Mutations in a minibinder against a Sphingobacteriales SRPBCC domain-containing protein

A methionine on one of the target's helices lies at the centre of this site, surrounded by side chains from both binder helices. The target is an SRPBCC domain-containing protein from Sphingobacteriales, possibly a single domain of it, and the binder has 90 residues. All structures and binding outcomes here are computed, and none is measured.

Target sequence: MENKILKMSADINAPAEAVWDVLVKDELNRQWYAAFSEGSHAETDWQQGSRVIFTDDSKRGVTGILTTVEPYKIIYIDYDGEVVNGQAELNSQDAMVGAHESYVLAHKNGVTHLDVELGVPDEYAEMMEEMWKKALPILKQLAENLNK

Starting binder: GRRVVVEDENGIRFELEDVPSPGPVSNRARLAFLRRFLAFFLRWFLAVPDDASPEEKERLLRIFLRALERVRELEEEAEEDDAARRRRRR

Predicted complex (target, then binder):
């Protein structure tokens, strides 16, 4: 079974710091996570080596390790478990285990280029893409609004 | 296959790239997750505002129907895996 990498990019008229805030501050990232599910949020301190739990009102989700965090430059997540009843379960055969998710920022001339990558099983790829088509514009708008 | 989405006026681009499977996820595990995710996607789709174009609604429906077909395929593959496992244990 082949997997897919969903690659997305956006040019955001804001400094990297504003884009970063939209990625890591709970009150901001919930606004674009909402495109995926009700109550979608992250439980983490956003420090390199820390665990992140992504979950929602169903209390299911995915969990992984922030293997790289360089402020204003990169977040890289390796998924190693699922979330069941709000708790990480690391002996999971979840389809997202082994996938990655990354955010790479590069600021130049007043514009931050954001590259997002997400590994997904083939079965989810098109549906996940449709959800990200709704989420990314919100992320961009939030960051540009902070810059004003 | 590979797909290049033409960027919109906001500079947003999408691309899907095929890669080798990373791990030993069983067909039964894939089936369980696809069933859950498909139920979620259906609710998400039904919550999309009615001002979406007919073309967009048709595309989303086609995506949903392909996922349903994948459920049937995984059901068959999981049954074959179970049958093969039973034969090896004899």
């Amino acid at each position: 079974m082949e997997n897919k990498i969903l690659k997305m990019s956006a040019d955001i008229n804001a400094p990297a710091e504003a884009v970063w805030d939209v990625l890591v501050k709970d009150e901001l990232n919930r606004q674009w996570y909402a495109a995926f599910s009700e109550g979608s949020h992250a439980e983490t301190d956003w420090q390199q080596g820390s665990r992140v739990i992504f979950t929602d009102d169903s209390k299911r989700g995915v969990t992984g390790i922030l293997t790289t965090v360089e402020p204003y430059k990169i977040i890289y997540i390796d998924y190693d478990g699922e979330v069941v009843n709000g708790q990480a379960e690391l002996n999971s055969q979840d389809a997202m285990v082994g996938a990655h998710e990354s955010y790479v920022l590069a600021h130049k001339n007043g514009v931050t280029h954001l590259d997002v990558e997400l590994g997904v099983p083939d079965e989810y790829a098109e549906m996940m893409e449709e959800m990200w088509k709704k989420a990314l514009p919100i992320l961009k708008q939030l960051a540009e609004n902070l810059n004003k | 296959g590979r797909r290049v989405v033409v960027e919109d006026e906001n500079g947003i681009r999408f691309e899907l790239e095929d890669v080798p499977s990373p791990g030993p996820v069983s067909n039964r595990a894939r089936l369980a997750f696809l069933r859950r995710f498909l139920a979620f996607f259906l609710r998400w789709f039904l919550a999309v505002p009615d001002d979406a174009s007919p073309e967009e609604k048709e595309r989303l429906l086609r995506i949903f129907l392909r996922a349903l077909e994948r459920v049937r395929e995984l059901e068959e593959e999981a049954e074959e895996d179970d049958a093969a496992r039973r034969r090896r244990r004899r």

That methionine is target Met127, initially met by binder Phe37, Leu38, Phe41, Ile63 and Ala67. Nearby, the binder's second strand pairs with the target strand running from Asn3 to Ser9. Each candidate is made from the best design so far, called the parent, and compared with it.

1. Leu60Glu with Arg66Ile ranks far lower than the starting design. In the parent's second helix, Leu60 rests against target Glu130 and Arg66 forms a salt bridge with target Glu126. The candidate has no reliable pose, but adding an acid and removing a base beside these glutamates probably makes a poor charge match.

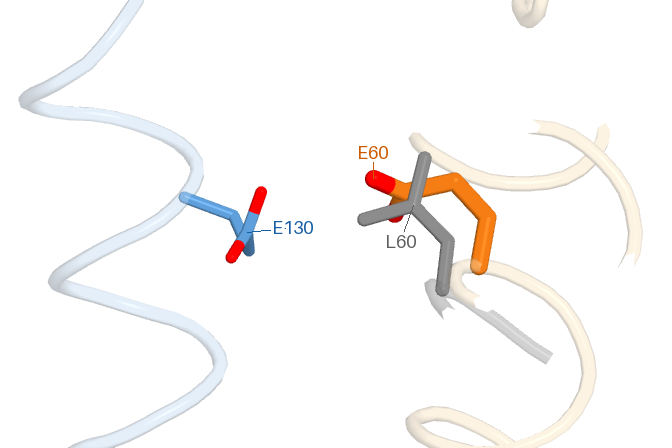
Leu60Glu overlaid on the parent's pose near target Glu130, with the old side chain gray, the new one orange and the target blue. The close-ups each come from a single predicted structure, whose polar contacts are dashed; some don't hold up in repeat predictions, and the text doesn't count them.

2. With Leu16Lys and Leu34Phe, computed binding goes down. The parent's strand residue Leu16 lies against target Lys4, Leu6 and Ala125, while Leu34 in the first helix meets target Glu123 and Tyr124. The new complex is too uncertain to read. Either a charge in a partly nonpolar patch or the extra bulk of a ring could be responsible.

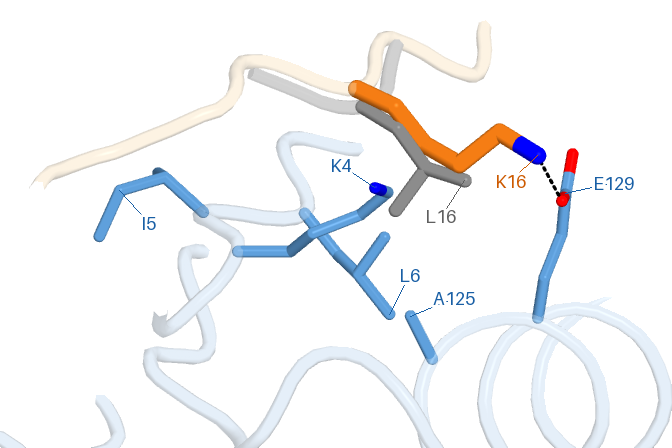
Leu16Lys beside target Lys4, Ile5, Leu6, Ala125 and Glu129.

3. Val19Ile plus Ala29Trp comes out behind in the prediction. Binder Val19 ends the paired strand, bonding to the backbone of target Asn3 and fitting against Lys4 and Ile5 there. Ala29, in the binder's first helix, only grazes target Gln93. Both replacements are larger, so crowding is plausible, though no dependable pose confirms it.

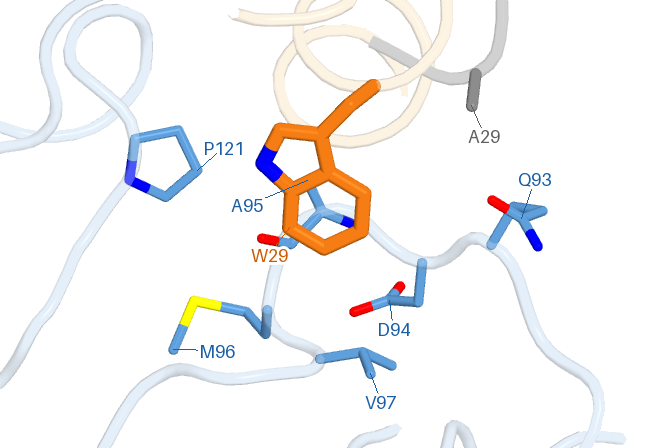
Ala29Trp overlaid on the parent's pose, with target Gln93 through Val97 and Pro121.

4. Predicted binding is reduced by Phe14Leu with Arg30His. From the binder's strand, Phe14 reaches among target Met8, Glu129, Trp132, Lys133 and Leu136, a space that leucine may fill less well. Histidine also shortens the first-helix side chain that touches target Met1. The model cannot place this candidate reliably, and either mutation may contribute.

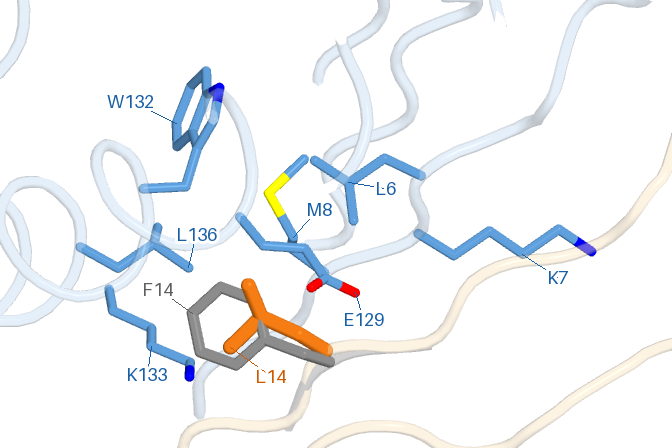
Phe14Leu among target residues including Met8, Trp132, Lys133 and Leu136.

5. Pro20Arg and Ile63Phe give a candidate much less likely to bind, by the model. The parent's loop residue Pro20 hardly reaches target Asn3, whereas Ile63 in the second helix sits against target Glu126, Met127 and Glu130. A ring may be too bulky between these helices, but the new pose is uncertain and the loop has changed too.

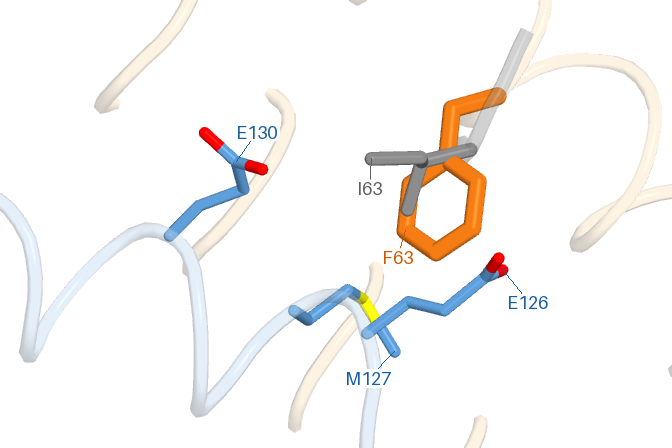
Ile63Phe overlaid on the parent's pose, with target Glu126, Met127 and Glu130.

6. Computed binding drops sharply with Val25Thr and Arg30Gln. In the parent, loop residue Val25 skims target Gln93 through Ala95, and Arg30 leans on target Met1. No trustworthy pose emerges, and these modest contacts do not explain so large a loss. Arg30 is also replaced in candidate 4, so its charge or reach may matter.

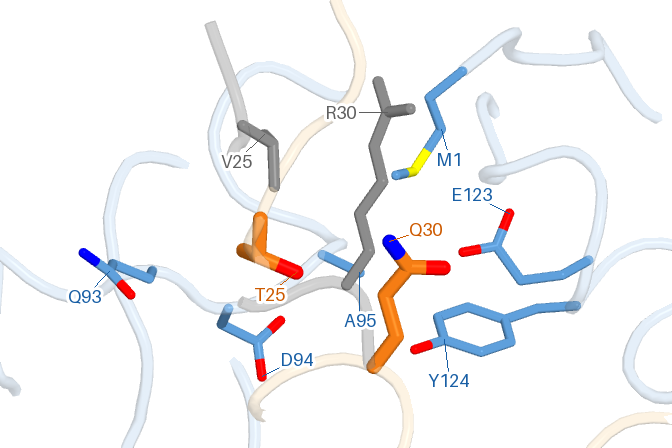
Arg30Gln and Val25Thr with target Met1, Gln93 through Ala95, Glu123 and Tyr124.

7. Glu17Ile with Ala29Asp ranks higher and becomes the parent. Binder position 17 keeps its backbone hydrogen bond to target Ile5 and trades a salt bridge with target Lys7 for packing against that side chain. Isoleucine suits strands and may steady the pairing. Binder Asp29 lands near target Asp94, a seemingly unfavorable meeting of like charges. Along the same binder helix, Arg30 gains a hydrogen bond to target Asn3, Phe33 and Leu34 reach target Pro121, and Phe33 and Phe37 leave target Tyr124. Neither mutation can be credited alone.

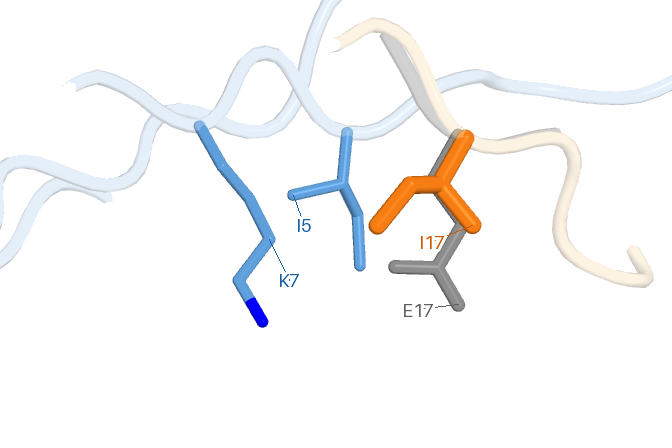
Glu17Ile beside target Ile5 and Lys7.

8. With Gly23Arg alone, predicted binding is improved, and the mutation is carried forward. The binder's loop glycine has no lasting contact, but arginine hydrogen-bonds to the backbone of target Gln93, Asp94 and Val97. It also bonds to the Gln93 side chain and lies against Gln93 and Val97. Its length and multiple hydrogen-bond donors probably tie the two loops together, although binder Arg30 gives up its bond to target Asn3.

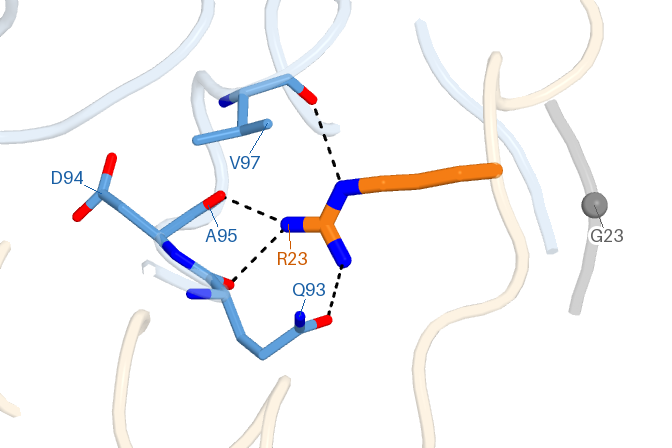
Gly23Arg with target Gln93, Asp94, Ala95 and Val97, the old binder overlaid on the new pose.

9. Val25Leu leaves predicted binding essentially unchanged, so the parent stays. Valine in this binder loop just brushes target Met1, while the longer leucine settles against target Ala95. Binder Pro22 meanwhile loses contact with target Gly98, so one small gain may offset one small loss.

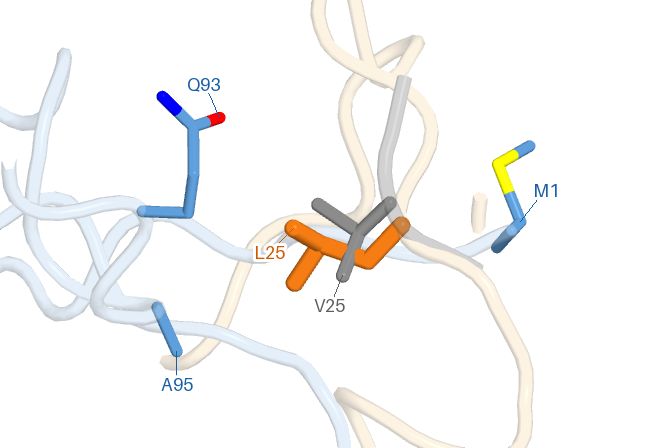
Val25Leu near target Met1, Gln93 and Ala95.

10. Pro20Lys with Glu56Tyr ranks about level with the parent and is not kept. Binder Pro20 only grazes the target's first three residues, and lysine finds no steady partner. In the second helix, tyrosine replaces a salt bridge to target Lys134 with packing against it. A ring along the lysine's carbon chain may be a roughly even exchange for the charge pair.

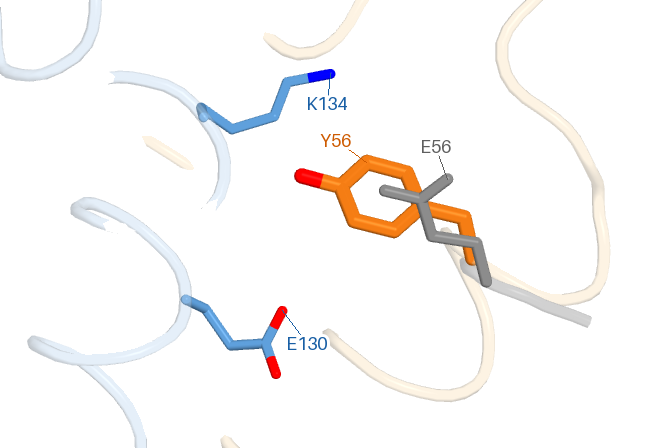
Glu56Tyr beside target Glu130 and Lys134.

11. Phe33Gly plus Ile63Val comes out ahead in the prediction, and both pass into the new parent. In the first helix, the Phe33 ring lies on target Gln93, Asp94 and Ala95, whereas glycine makes a hydrogen bond from its backbone to target Tyr124. Binder Val63 retains target Glu126 and Met127 but lets go of Glu130. Binder Pro20, Val25 and Asp29 gain packing against target Met1, Ala95 and Gln93 respectively, while binder Arg23 loses part of its hold on Gln93. Smaller side chains may allow a closer fit, though their effects cannot be separated.

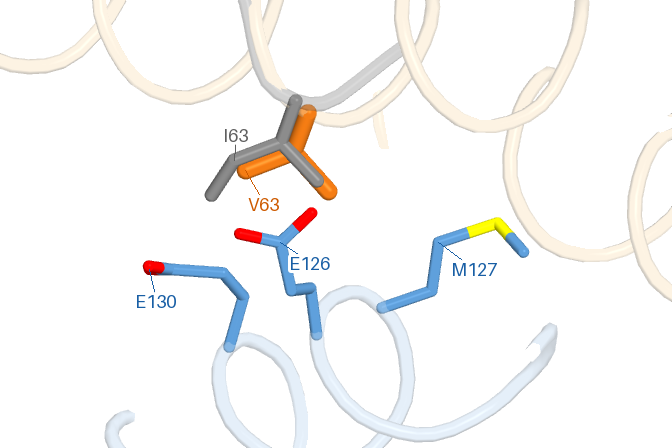
Ile63Val beside target Glu126, Met127 and Glu130.

12. Pro20Thr and Leu34Lys greatly reduce predicted binding. In the parent, Pro20 now touches target Met1 and Leu34 rests on target Glu123 and Tyr124. The candidate's placement is uncertain. Since position 20 accepts lysine in candidate 10, the likelier cause is a charge at position 34, where nonpolar packing seems preferred despite the nearby glutamate.

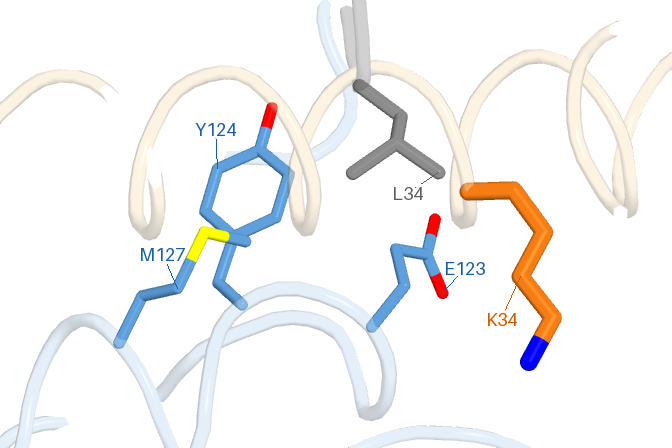
Leu34Lys overlaid on the parent's pose, with target Glu123, Tyr124 and Met127.

13. Carrying Arg23Met and Leu34Phe, the binder is less likely to bind, by the model. Methionine cannot donate arginine's hydrogen bonds to the backbone of target Gln93, Asp94 and Val97, and neighboring binder residues Pro20, Pro22 and Val25 lose packing too. Binder Phe34 keeps target Glu123 and Tyr124 and adds Met127. The lost loop anchor is a plausible cause, but the ring, also present in candidate 2, may carry its own cost.

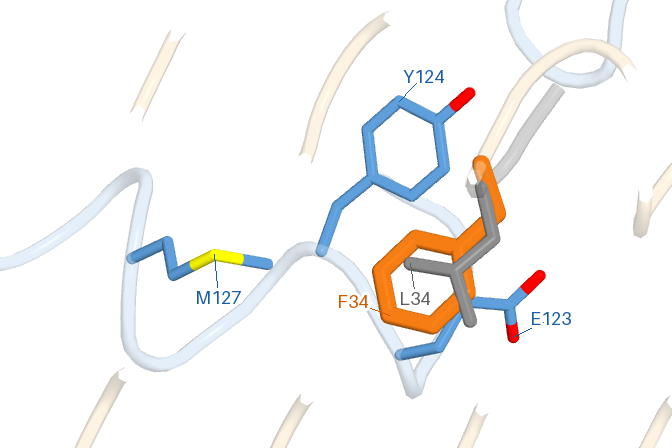
Leu34Phe beside target Glu123, Tyr124 and Met127.

14. Computed binding holds about steady with Arg13Asn and Phe14Tyr, and the parent is retained. Binder position 13 pairs with target Ser9 through the backbone, which asparagine also does. Tyrosine keeps the ring's contacts with target Met8, Glu129, Lys133 and Leu136, though not Trp132, and the backbone of binder Asn10 gains a bond to target Lys140. Together with candidate 4, this suggests that position 14 suits an aromatic ring.

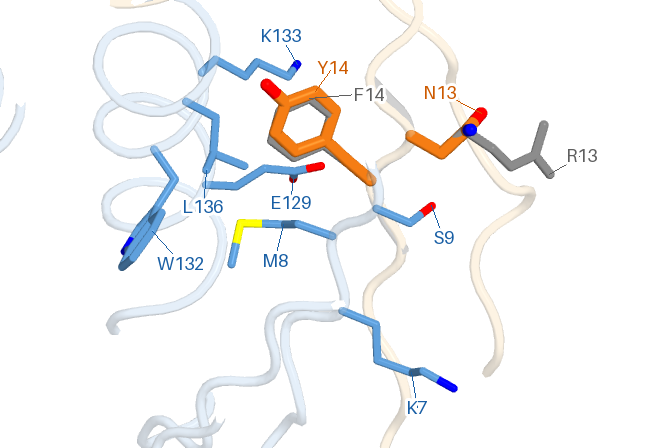
Phe14Tyr and Arg13Asn with target residues including Met8, Ser9, Trp132 and Leu136.

15. Glu15Asp with Ser21Gln ranks lower. Binder position 15 still pairs with the backbone of target Lys7, and loop position 21 still only skims target Glu2 and Asn3, so their own contacts do not explain the result. Aspartate's poor fit to strands may matter. So may a looser binder loop, as Pro20 and Pro22 lose packing and Arg23 loses its bond to target Gln93.

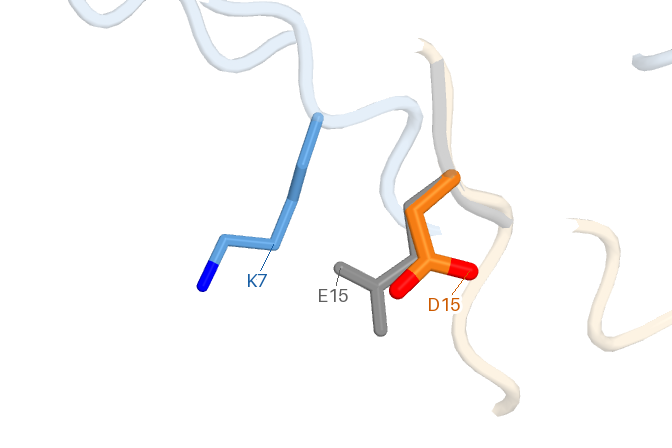
Glu15Asp beside target Lys7.

16. Ile12Glu plus Val63Tyr falls far behind in the prediction. The binder's strand residue Ile12 covers a nonpolar patch of target Ala10, Leu136 and Pro137, which glutamate abandons for a salt bridge with target Lys73. Binder Tyr63 touches target Glu126 and Glu130 but loses Met127. Both mutations give up hydrophobic packing, and the result echoes that of the ring at position 63 in candidate 5.

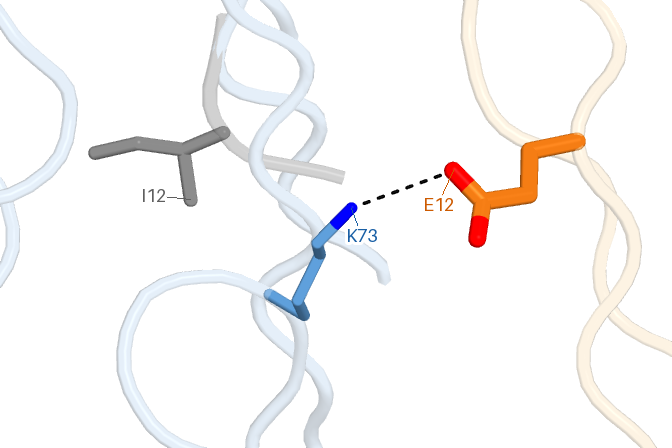
Ile12Glu with target Lys73, the old binder overlaid on the new pose.

17. With Pro20Ser and Leu34Ala, computed binding goes down steeply. No dependable pose is available, but alanine is probably too short to replace binder Leu34 against target Glu123 and Tyr124. Serine may also loosen the binder loop where proline meets target Met1, although candidate 10 suggests some tolerance there.

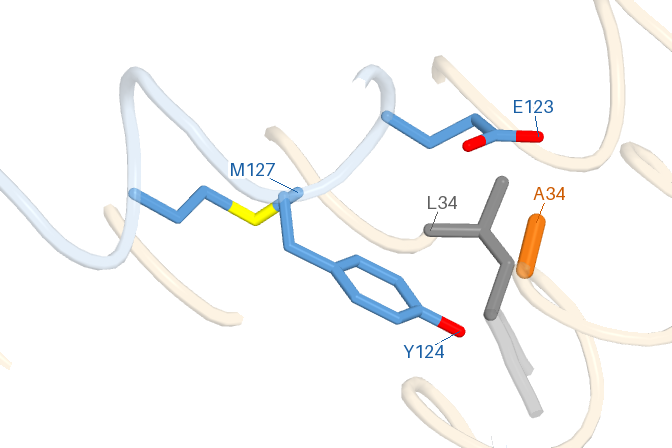
Leu34Ala beside target Glu123, Tyr124 and Met127.

The best design overall is candidate 11, which ranks far higher than the start in predicted binding and has a confidently modelled interface. It carries Glu17Ile, Gly23Arg, Ala29Asp, Phe33Gly and Ile63Val.

Final binder: GRRVVVEDENGIRFELIDVPSPRPVSNRDRLAGLRRFLAFFLRWFLAVPDDASPEEKERLLRVFLRALERVRELEEEAEEDDAARRRRRR

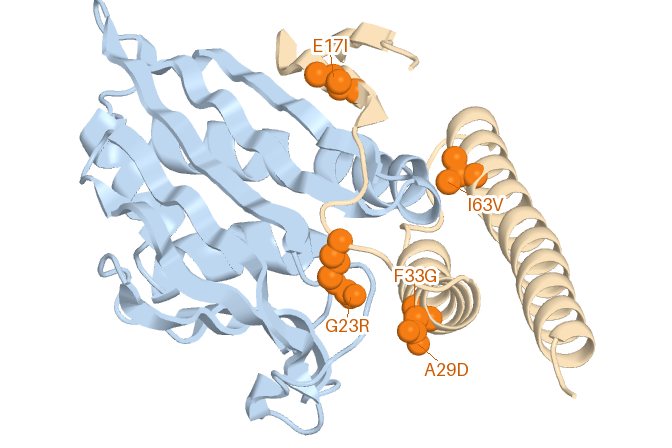
The whole final complex, with the target pale blue, the binder pale orange and the side chains that differ from the start as orange spheres.

For this target, the predictions favor a binder strand that pairs with target Asn3 through Ser9 and presents nonpolar side chains: Ile12, an aromatic ring at 14, Leu16, Ile17 and Val19. In the following loop they favor arginine at 23, donating hydrogen bonds to the target backbone at Gln93, Asp94 and Val97. This is the only gain traced to a single mutation.

On the binder's helices, the favored design covers target Met127 and Met131 with a hydrophobic group formed by Phe37, Leu38, Phe40, Phe41 and Trp44. It has glycine at 33 and leucine at 34 beside target Tyr124, and a compact aliphatic residue at 63. Around the rim, binder Arg30, Arg59 and Arg66 pair with target Glu123, Glu130 and Glu126 respectively.

The predictions disfavor charges at binder positions 12, 16 and 34, a much smaller or larger residue at 34, rings at 63, an acid at 60, and loss of the arginines at 23, 30 and 66. These cautions all come from paired mutations, so each remains an inference.